Minibinder design against a Burkholderiales helix-turn-helix transcriptional regulator

The chemical problem at this site is to cover a patch of aromatic and aliphatic side chains while accommodating the arginines, lysine and glutamines around it. The target is a helix-turn-helix transcriptional regulator from Burkholderiales, possibly just one domain of it, and the binder is a helical protein of 67 residues. All structures here are modelled, so every effect on binding is a prediction rather than a measurement.

Target sequence: MYDFPVRTAMQLPIFVRAFRKQAGYTQAQAAVRLGVTQQSYSALERNADKMSAERLLQVLSIFGADVILRDRTAYLKEQKLREQDEPALLW

Starting binder: SRPLTREERETAASSLYMIGILAEDEDEDDRAAAREGLERLREYLGDRATAPFVEAMDEIEAALARR

Predicted structure:
Amino acid sequence: MYDFPVRTAMQLPIFVRAFRKQAGYTQAQAAVRLGVTQQSYSALERNADKMSAERLLQVLSIFGADVILRDRTAYLKEQKLREQDEPALLW
Amino acid sequence: SRPLTREERETAASSLYMIGILAEDEDEDDRAAAREGLERLREYLGDRATAPFVEAMDEIEAALARR
Repeated sequence: MYDFPVRTAMQLPIFVRAFRKQAGYTQAQAAVRLGVTQQSYSALERNADKMSAERLLQVLSIFGADVILRDRTAYLKEQKLREQDEPALLW
Repeated sequence: SRPLTREERETAASSLYMIGILAEDEDEDDRAAAREGLERLREYLGDRATAPFVEAMDEIEAALARR
């Protein structure tokens, strides 16, 4: 799977940089796509934990990274039900 | 200290993956970012880091030191 949980904003600078590199963009190329100078892009990337949600979504979209919102309560409830409903556990 | 939760282990694993990508890059700025990321990950895990995480972090640190 290609899902990488992000739970704290402090993870964002390393993640955004890694997604850019994997997408094959230099900072200059990313800056062009975002409509900013390279210097401004470099600062945004270094401070990705302080990006607005709108800006972060724009940047991740450029790099082909999807943002998935997970309902943790429903997810954990389903995980517990699967553990309890395994045929060996019930029968 | 208490064991890592499943969520904390997933957070650490995803961070290690991204740090590893940057640690092997030719760009010195990427390696510098990896060093900073590794430092923050060690702080996040503290003494709760299990052997596999410690081993992985040490391997990345060794790769960074080789240049």

At the start, the binder's first helix lies across target F4, I14, F15, A18 and F19, while binder D25 and D30, in the following loop and second helix, pair with the target's positive charges. Each mutant is made from, and compared with, the best design so far, called the incumbent.

The first mutant is M18L+D29Y. Binder M18, in the first helix, rests against target F4, F15, A18 and F19, while D29, in the second, only grazes target R17. This variant is predicted to bind worse. The model cannot place it reliably, so there are no new contacts to interpret. Branched leucine may fit less well than flexible methionine, but the tyrosine could also be responsible.

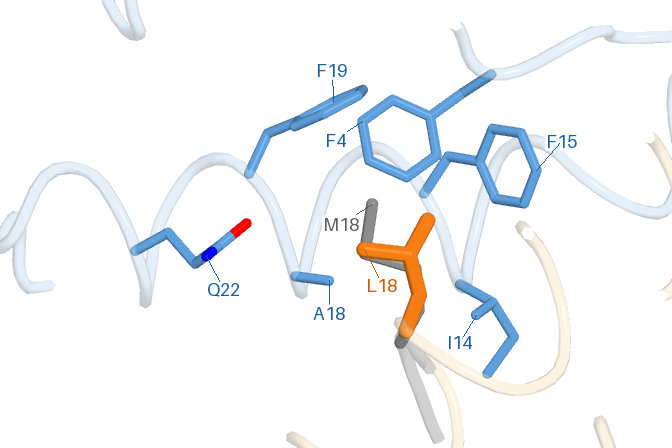
M18L beside target F4, I14, F15, A18, F19 and Q22, with the old side chain gray, the new one orange and target residues blue. Here and below, any dashes link polar atoms that lie close in one sampled model; a bond that most other predictions lack is treated as absent in the text.

L22V shortens a first-helix residue that lies against target I14, R17 and A18. Our model suggests that it greatly enhances recognition of the target. Valine keeps the same partners, while binder I21 gains target A18 and binder D29 forms a salt bridge with target R17. The smaller side chain plausibly lets its neighbors settle closer. L22V is carried forward.

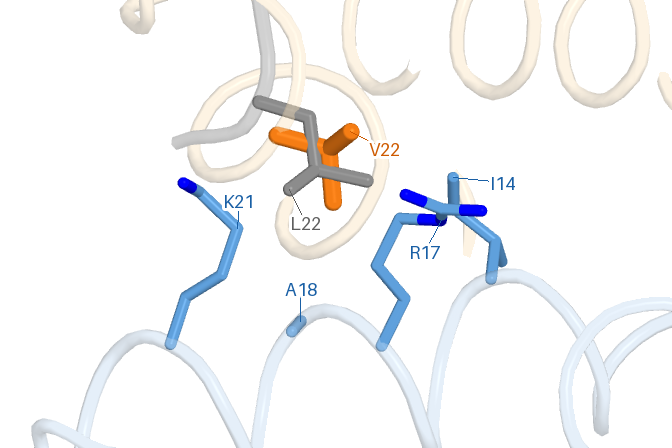
L22V with target I14, R17, A18 and K21.

E7D+S15D alters two first-helix positions. In the incumbent, binder E7 lies against target R7, hydrogen-bonds to it through the backbone and forms salt bridges with target R7 and R72; binder S15 hydrogen-bonds to target Q11. The predicted outcome for binding is an improvement, and both edits are kept.

The binder shifts on the target. Its D7 retains the salt bridge to target R7 and meets L76, and its D15 holds target Q11 while adding F15. Binder R6, R9 and E10 gain target Q79, W91 and Y75, respectively. In exchange, binder E10 and T11 lose their polar links to target R7, and binder S14 its hydrogen bond to the target P5 backbone. The new seating may explain the gain, though neither edit can be credited separately.

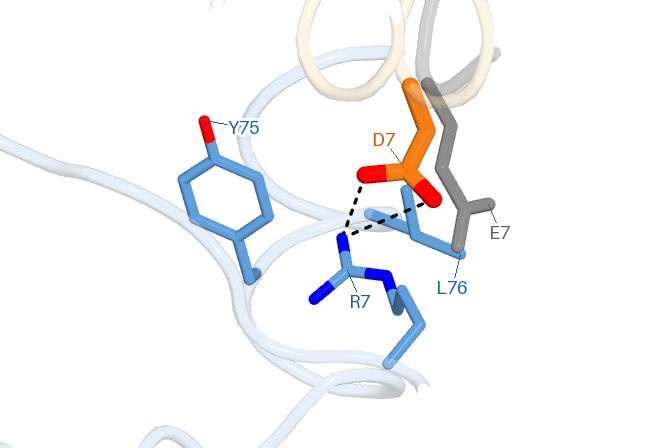
E7D with target R7, Y75 and L76, the old binder laid onto the new pose.

R6Q removes a charge near the start of the first helix, where the arginine leans on target Q79. After this edit, the binder is expected to bind as before. Glutamine keeps Q79 and adds target E83, including a backbone hydrogen bond, so the charge seems dispensable. The incumbent stays.

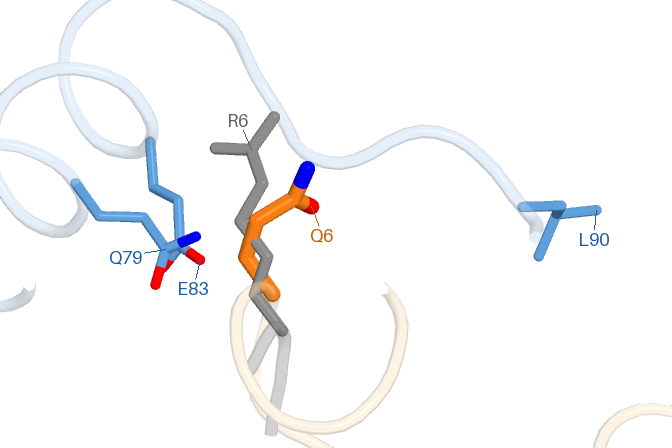
R6Q with target Q79, E83 and L90.

Binder I19, in the first helix, sits against target I14. If the binder takes on I19W, its engagement is predicted to be severely impaired. No dependable arrangement of the complex emerges. The indole ring may be too large for a spot that isoleucine fits well.

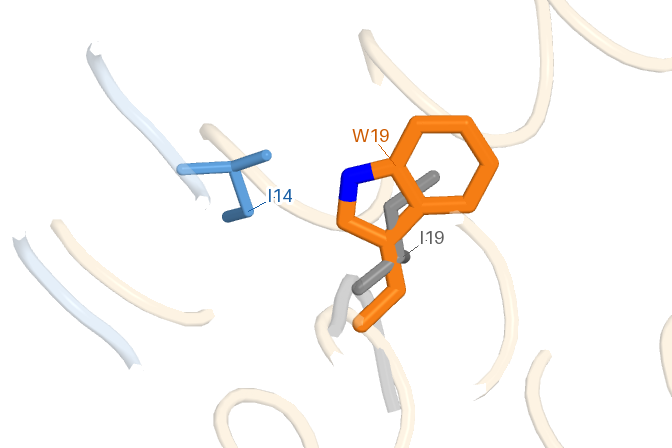
I19W beside target I14.

Y17A strips the ring from a first-helix residue that covers target M1 and F4. The variant is predicted to bind worse. Alanine makes no lasting contact with the target, suggesting that tyrosine supplies useful nonpolar surface beyond a methyl group's reach.

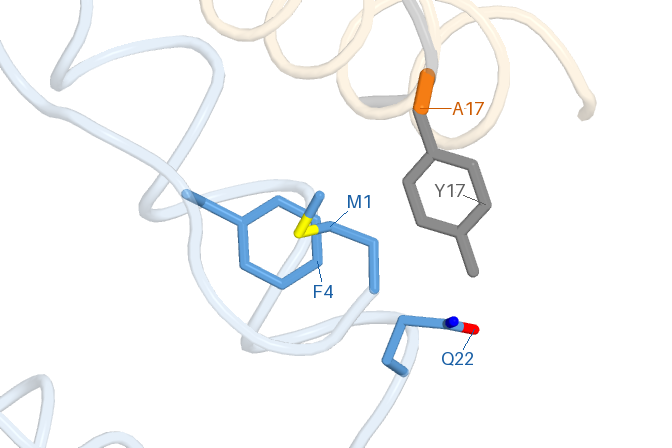
Y17A with target M1, F4 and Q22.

M18F+I21V edits binder M18, in the target's aromatic cluster, and binder I21, a turn further along against target A18 and Q22. Our model suggests that the pair strongly hinders recognition. Phenylalanine keeps methionine's partners, but valine loses Q22. Binder D15 loses target F15 and binder Y17 loses target M1, although binder L16 picks up target W91. A rigid ring may disturb the helix's seating, but the shorter residue at 21 could contribute too.

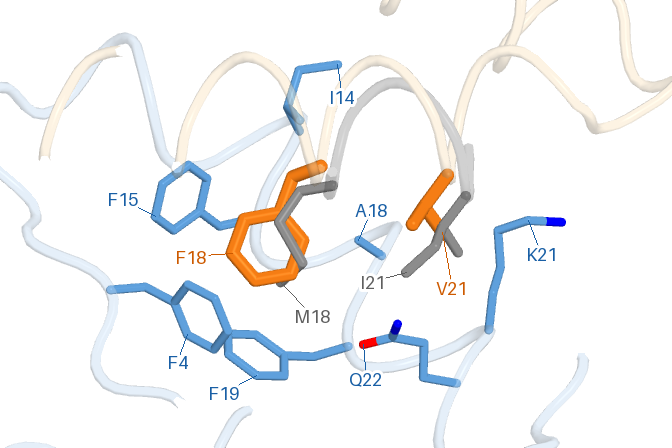
M18F+I21V with target F4, I14, F15, A18, F19, K21 and Q22.

In I19L+D29G, the outgoing isoleucine touches target I14 and the aspartate now forms a salt bridge with target R46. The computed outcome for binding is a decline. Leucine still meets I14, while glycine loses the bridge and merely brushes target R17. Binder R6 gains a hydrogen bond to target Q79, and binder I21 reaches target K21. The lost charge, glycine's weak helix preference and leucine's different shape are all possible causes.

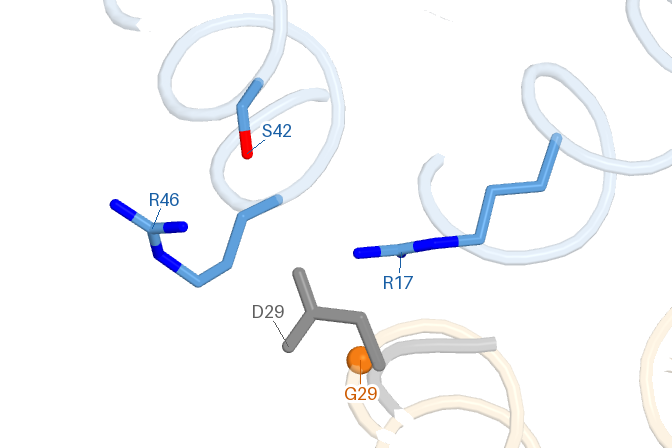
D29G with target R17, S42 and R46.

R6Q+I19M replaces the binder residues resting on target Q79 and I14. After these edits, the binder is predicted to bind more loosely. Both new side chains make only glancing contact with those partners, and binder R9 leaves target W91. Since R6Q alone is predicted to be neutral, suspicion falls on the methionine.

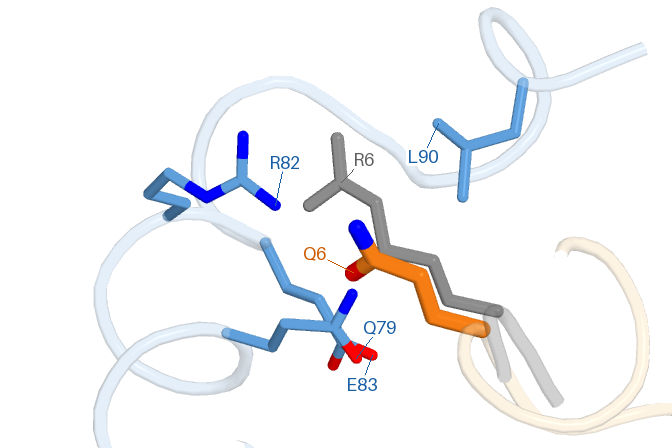
R6Q with target Q79, R82, E83 and L90.

Binder R9, in the first helix, lies against target W91. If the binder takes on R9K, its engagement is expected to be preserved. Lysine keeps the contact, presumably because either long, cationic side chain can lie along an indole ring. The edit is not retained.

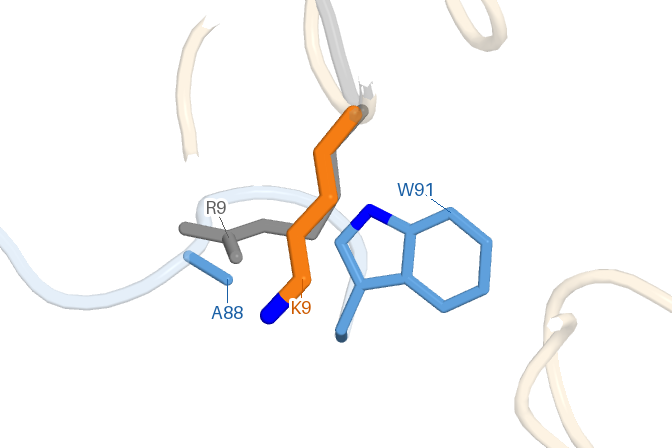
R9K with target A88 and W91.

A33P puts proline in the second helix, where alanine touches target R17. The variant is predicted to bind about equally well. Proline keeps that contact, while binder D30 loses both a salt bridge to target R20 and an unfavorable approach to target E45. These effects may cancel, and the incumbent is unchanged.

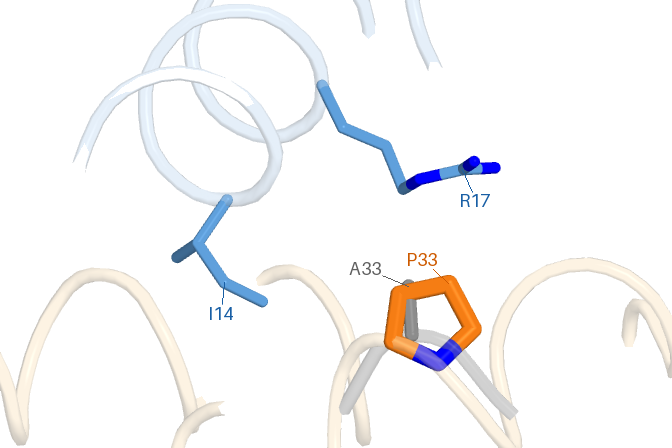
A33P with target I14 and R17.

M18Q places a polar side chain of similar length where methionine meets target F4, F15, A18 and F19. Our model suggests that it hinders recognition. Glutamine loses F19, and binder R9 and E10 let go of target W91 and Y75. Burying an amide among phenylalanines probably costs hydration without offering hydrogen bonds in return.

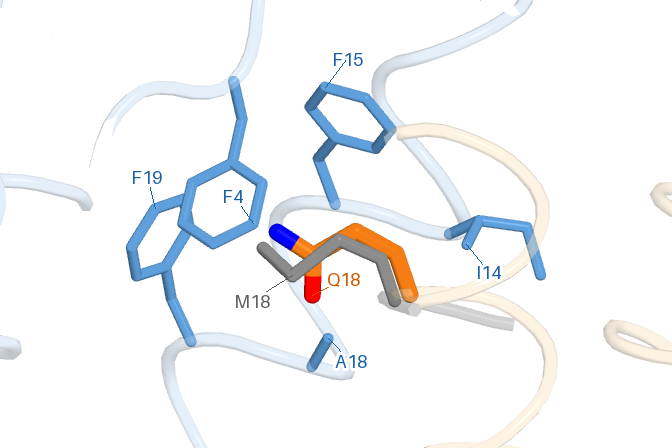
M18Q with target F4, I14, F15, A18 and F19.

A13E+V22L changes a first-helix alanine that skims target M1 and the valine against target I14, R17 and A18. The expected outcome for binding is a decline. Glutamate finds no stable partner, and leucine touches the same residues as valine. The result agrees with the earlier preference for valine, though a cost from A13E cannot be excluded.

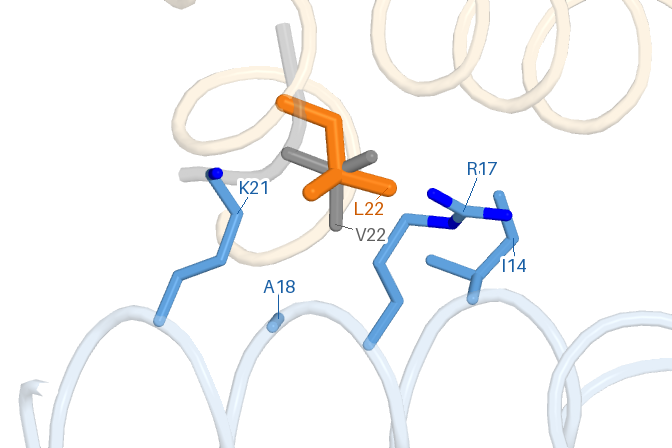
V22L with target I14, R17, A18 and K21.

I19M now appears alone, replacing the isoleucine against target I14. After this edit, the binder is expected to bind more loosely. Methionine hardly reaches I14, and new contacts from binder I21 to target K21 and binder D30 to target R17 do not compensate. Isoleucine's compact, branched shape appears to present its surface better than a flexible chain does.

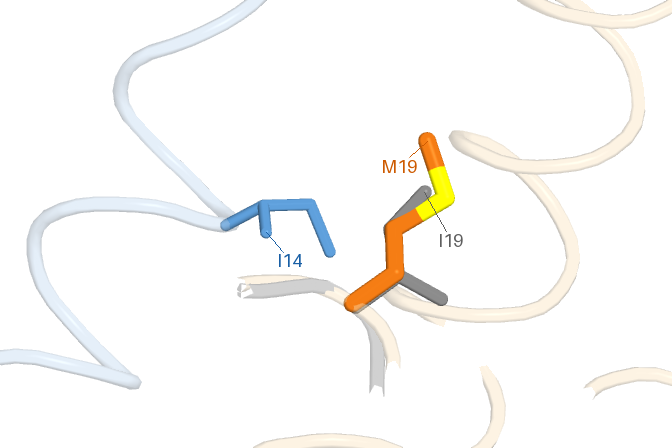
I19M beside target I14.

Binder S14, in the first helix, touches target F4. If the binder takes on S14A, its engagement is predicted to be preserved. Alanine touches F4 too, and the hydroxyl, whose hydrogen bond was lost when the binder shifted, seems to add little. The incumbent keeps its serine.

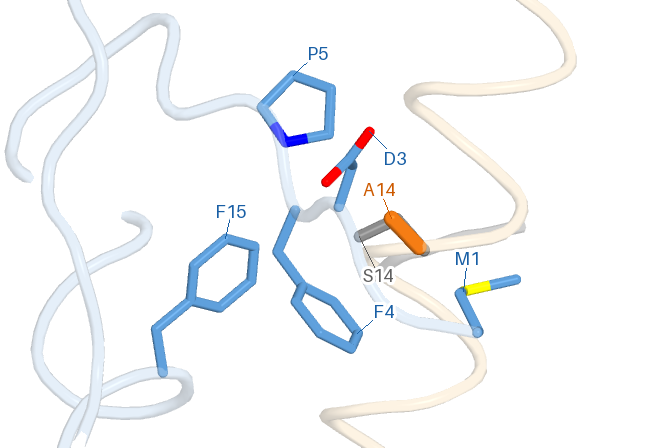
S14A with target M1, D3, F4, P5 and F15.

R6V+E10S shortens two first-helix residues: binder R6, against target Q79, and binder E10, hydrogen-bonded to target Y75. The variant is predicted to bind worse. Valine only skirts target Q79 and E83, and serine has no persistent contact. Both seem too short to span the gap, and their costs cannot be separated.

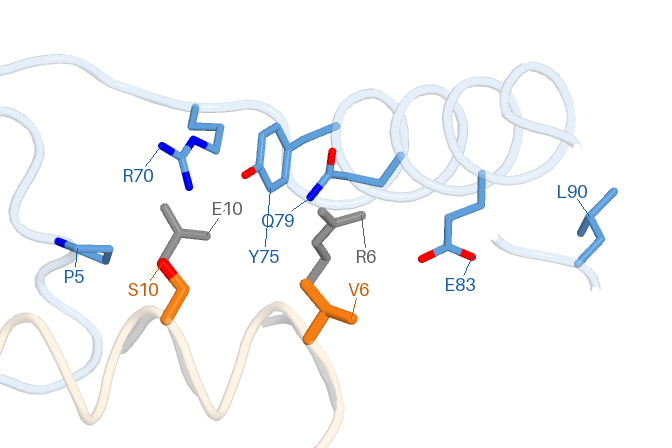
R6V+E10S with target P5, R70, Y75, Q79, E83 and L90.

T11I replaces a first-helix threonine that is only loosely in touch with target P5, R7 and Q11. Our model suggests that it enhances recognition. Isoleucine settles against the P5 ring and R7, probably filling with nonpolar surface a space that threonine leaves open. T11I joins the incumbent.

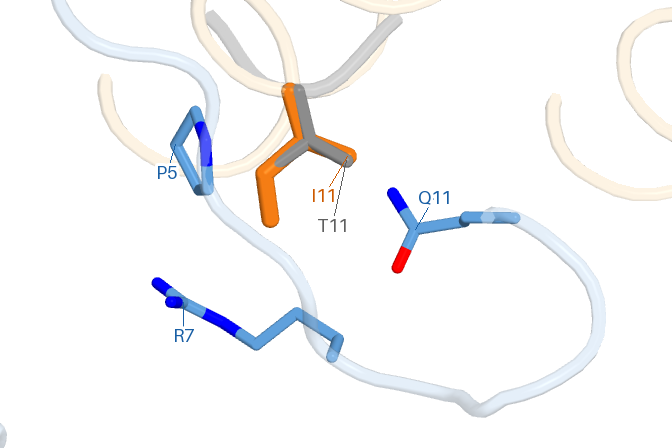
T11I with target P5, R7 and Q11.

M18W brings the largest side chain to the place where methionine contacts target F4, F15, A18 and F19. The predicted outcome for binding is a steep decline. The model finds no trustworthy placement for the binder, and the likeliest explanation is that the indole overfills the site.

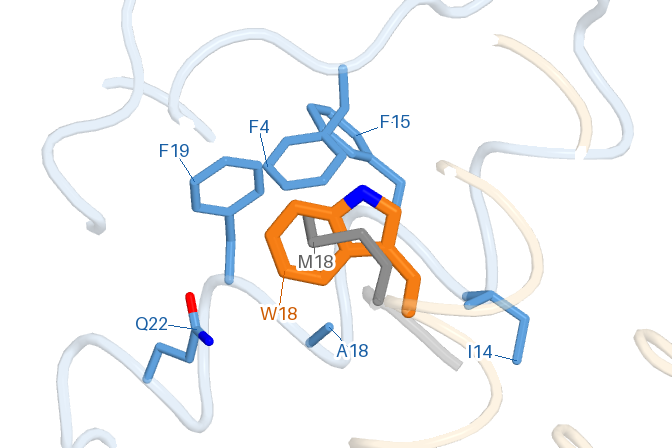
M18W with target F4, I14, F15, A18, F19 and Q22.

The best design overall is E7D+T11I+S15D+L22V. It is predicted to bind far better than the start, with a confidently modelled interface.

Final binder: SRPLTRDEREIAASDLYMIGIVAEDEDEDDRAAAREGLERLREYLGDRATAPFVEAMDEIEAALARR

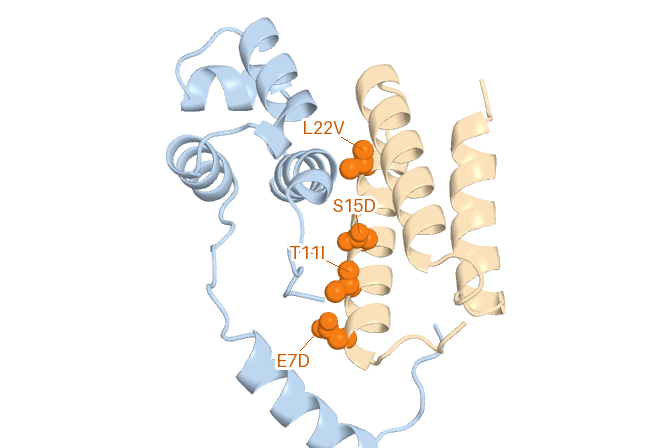
The final complex, with the target pale blue, the binder pale orange and side chains that differ from the start as orange spheres.

The predictions favor a closely fitted nonpolar face on the binder's first helix. They call for methionine at 18 against target F4, F15, A18 and F19, isoleucine at 19 against target I14, and the small valine at 22 against target I14, R17 and A18. Tyrosine at 17 covers target M1 and F4, and isoleucine at 11 covers target P5 and R7. Isoleucine at 21 also contributes contacts, though it is never edited alone.

Around that face, the favored design is acidic. Binder D7 and D15, supported only as a pair, engage target R7 and Q11; binder E10 hydrogen-bonds to target Y75 and Q79; and binder D25, D29 and D30 serve the basic patch of target R17, R20, K21 and R46, although binder D29 and D30 also lie near the like charge of target E45. The binder's third helix packs against target W91, a contact left untested there. Binder positions 6, 9, 14 and 33 each tolerate a substitution without predicted gain.

The predictions argue against tryptophan at binder 18 or 19, glutamine at 18, methionine at 19, leucine at 22 and alanine at 17. Leucine or phenylalanine at 18, leucine at 19 and removal of the acids at 10 or 29 are also suspect, though seen only in combinations. Across the nonpolar patch, the model rewards fit more than size.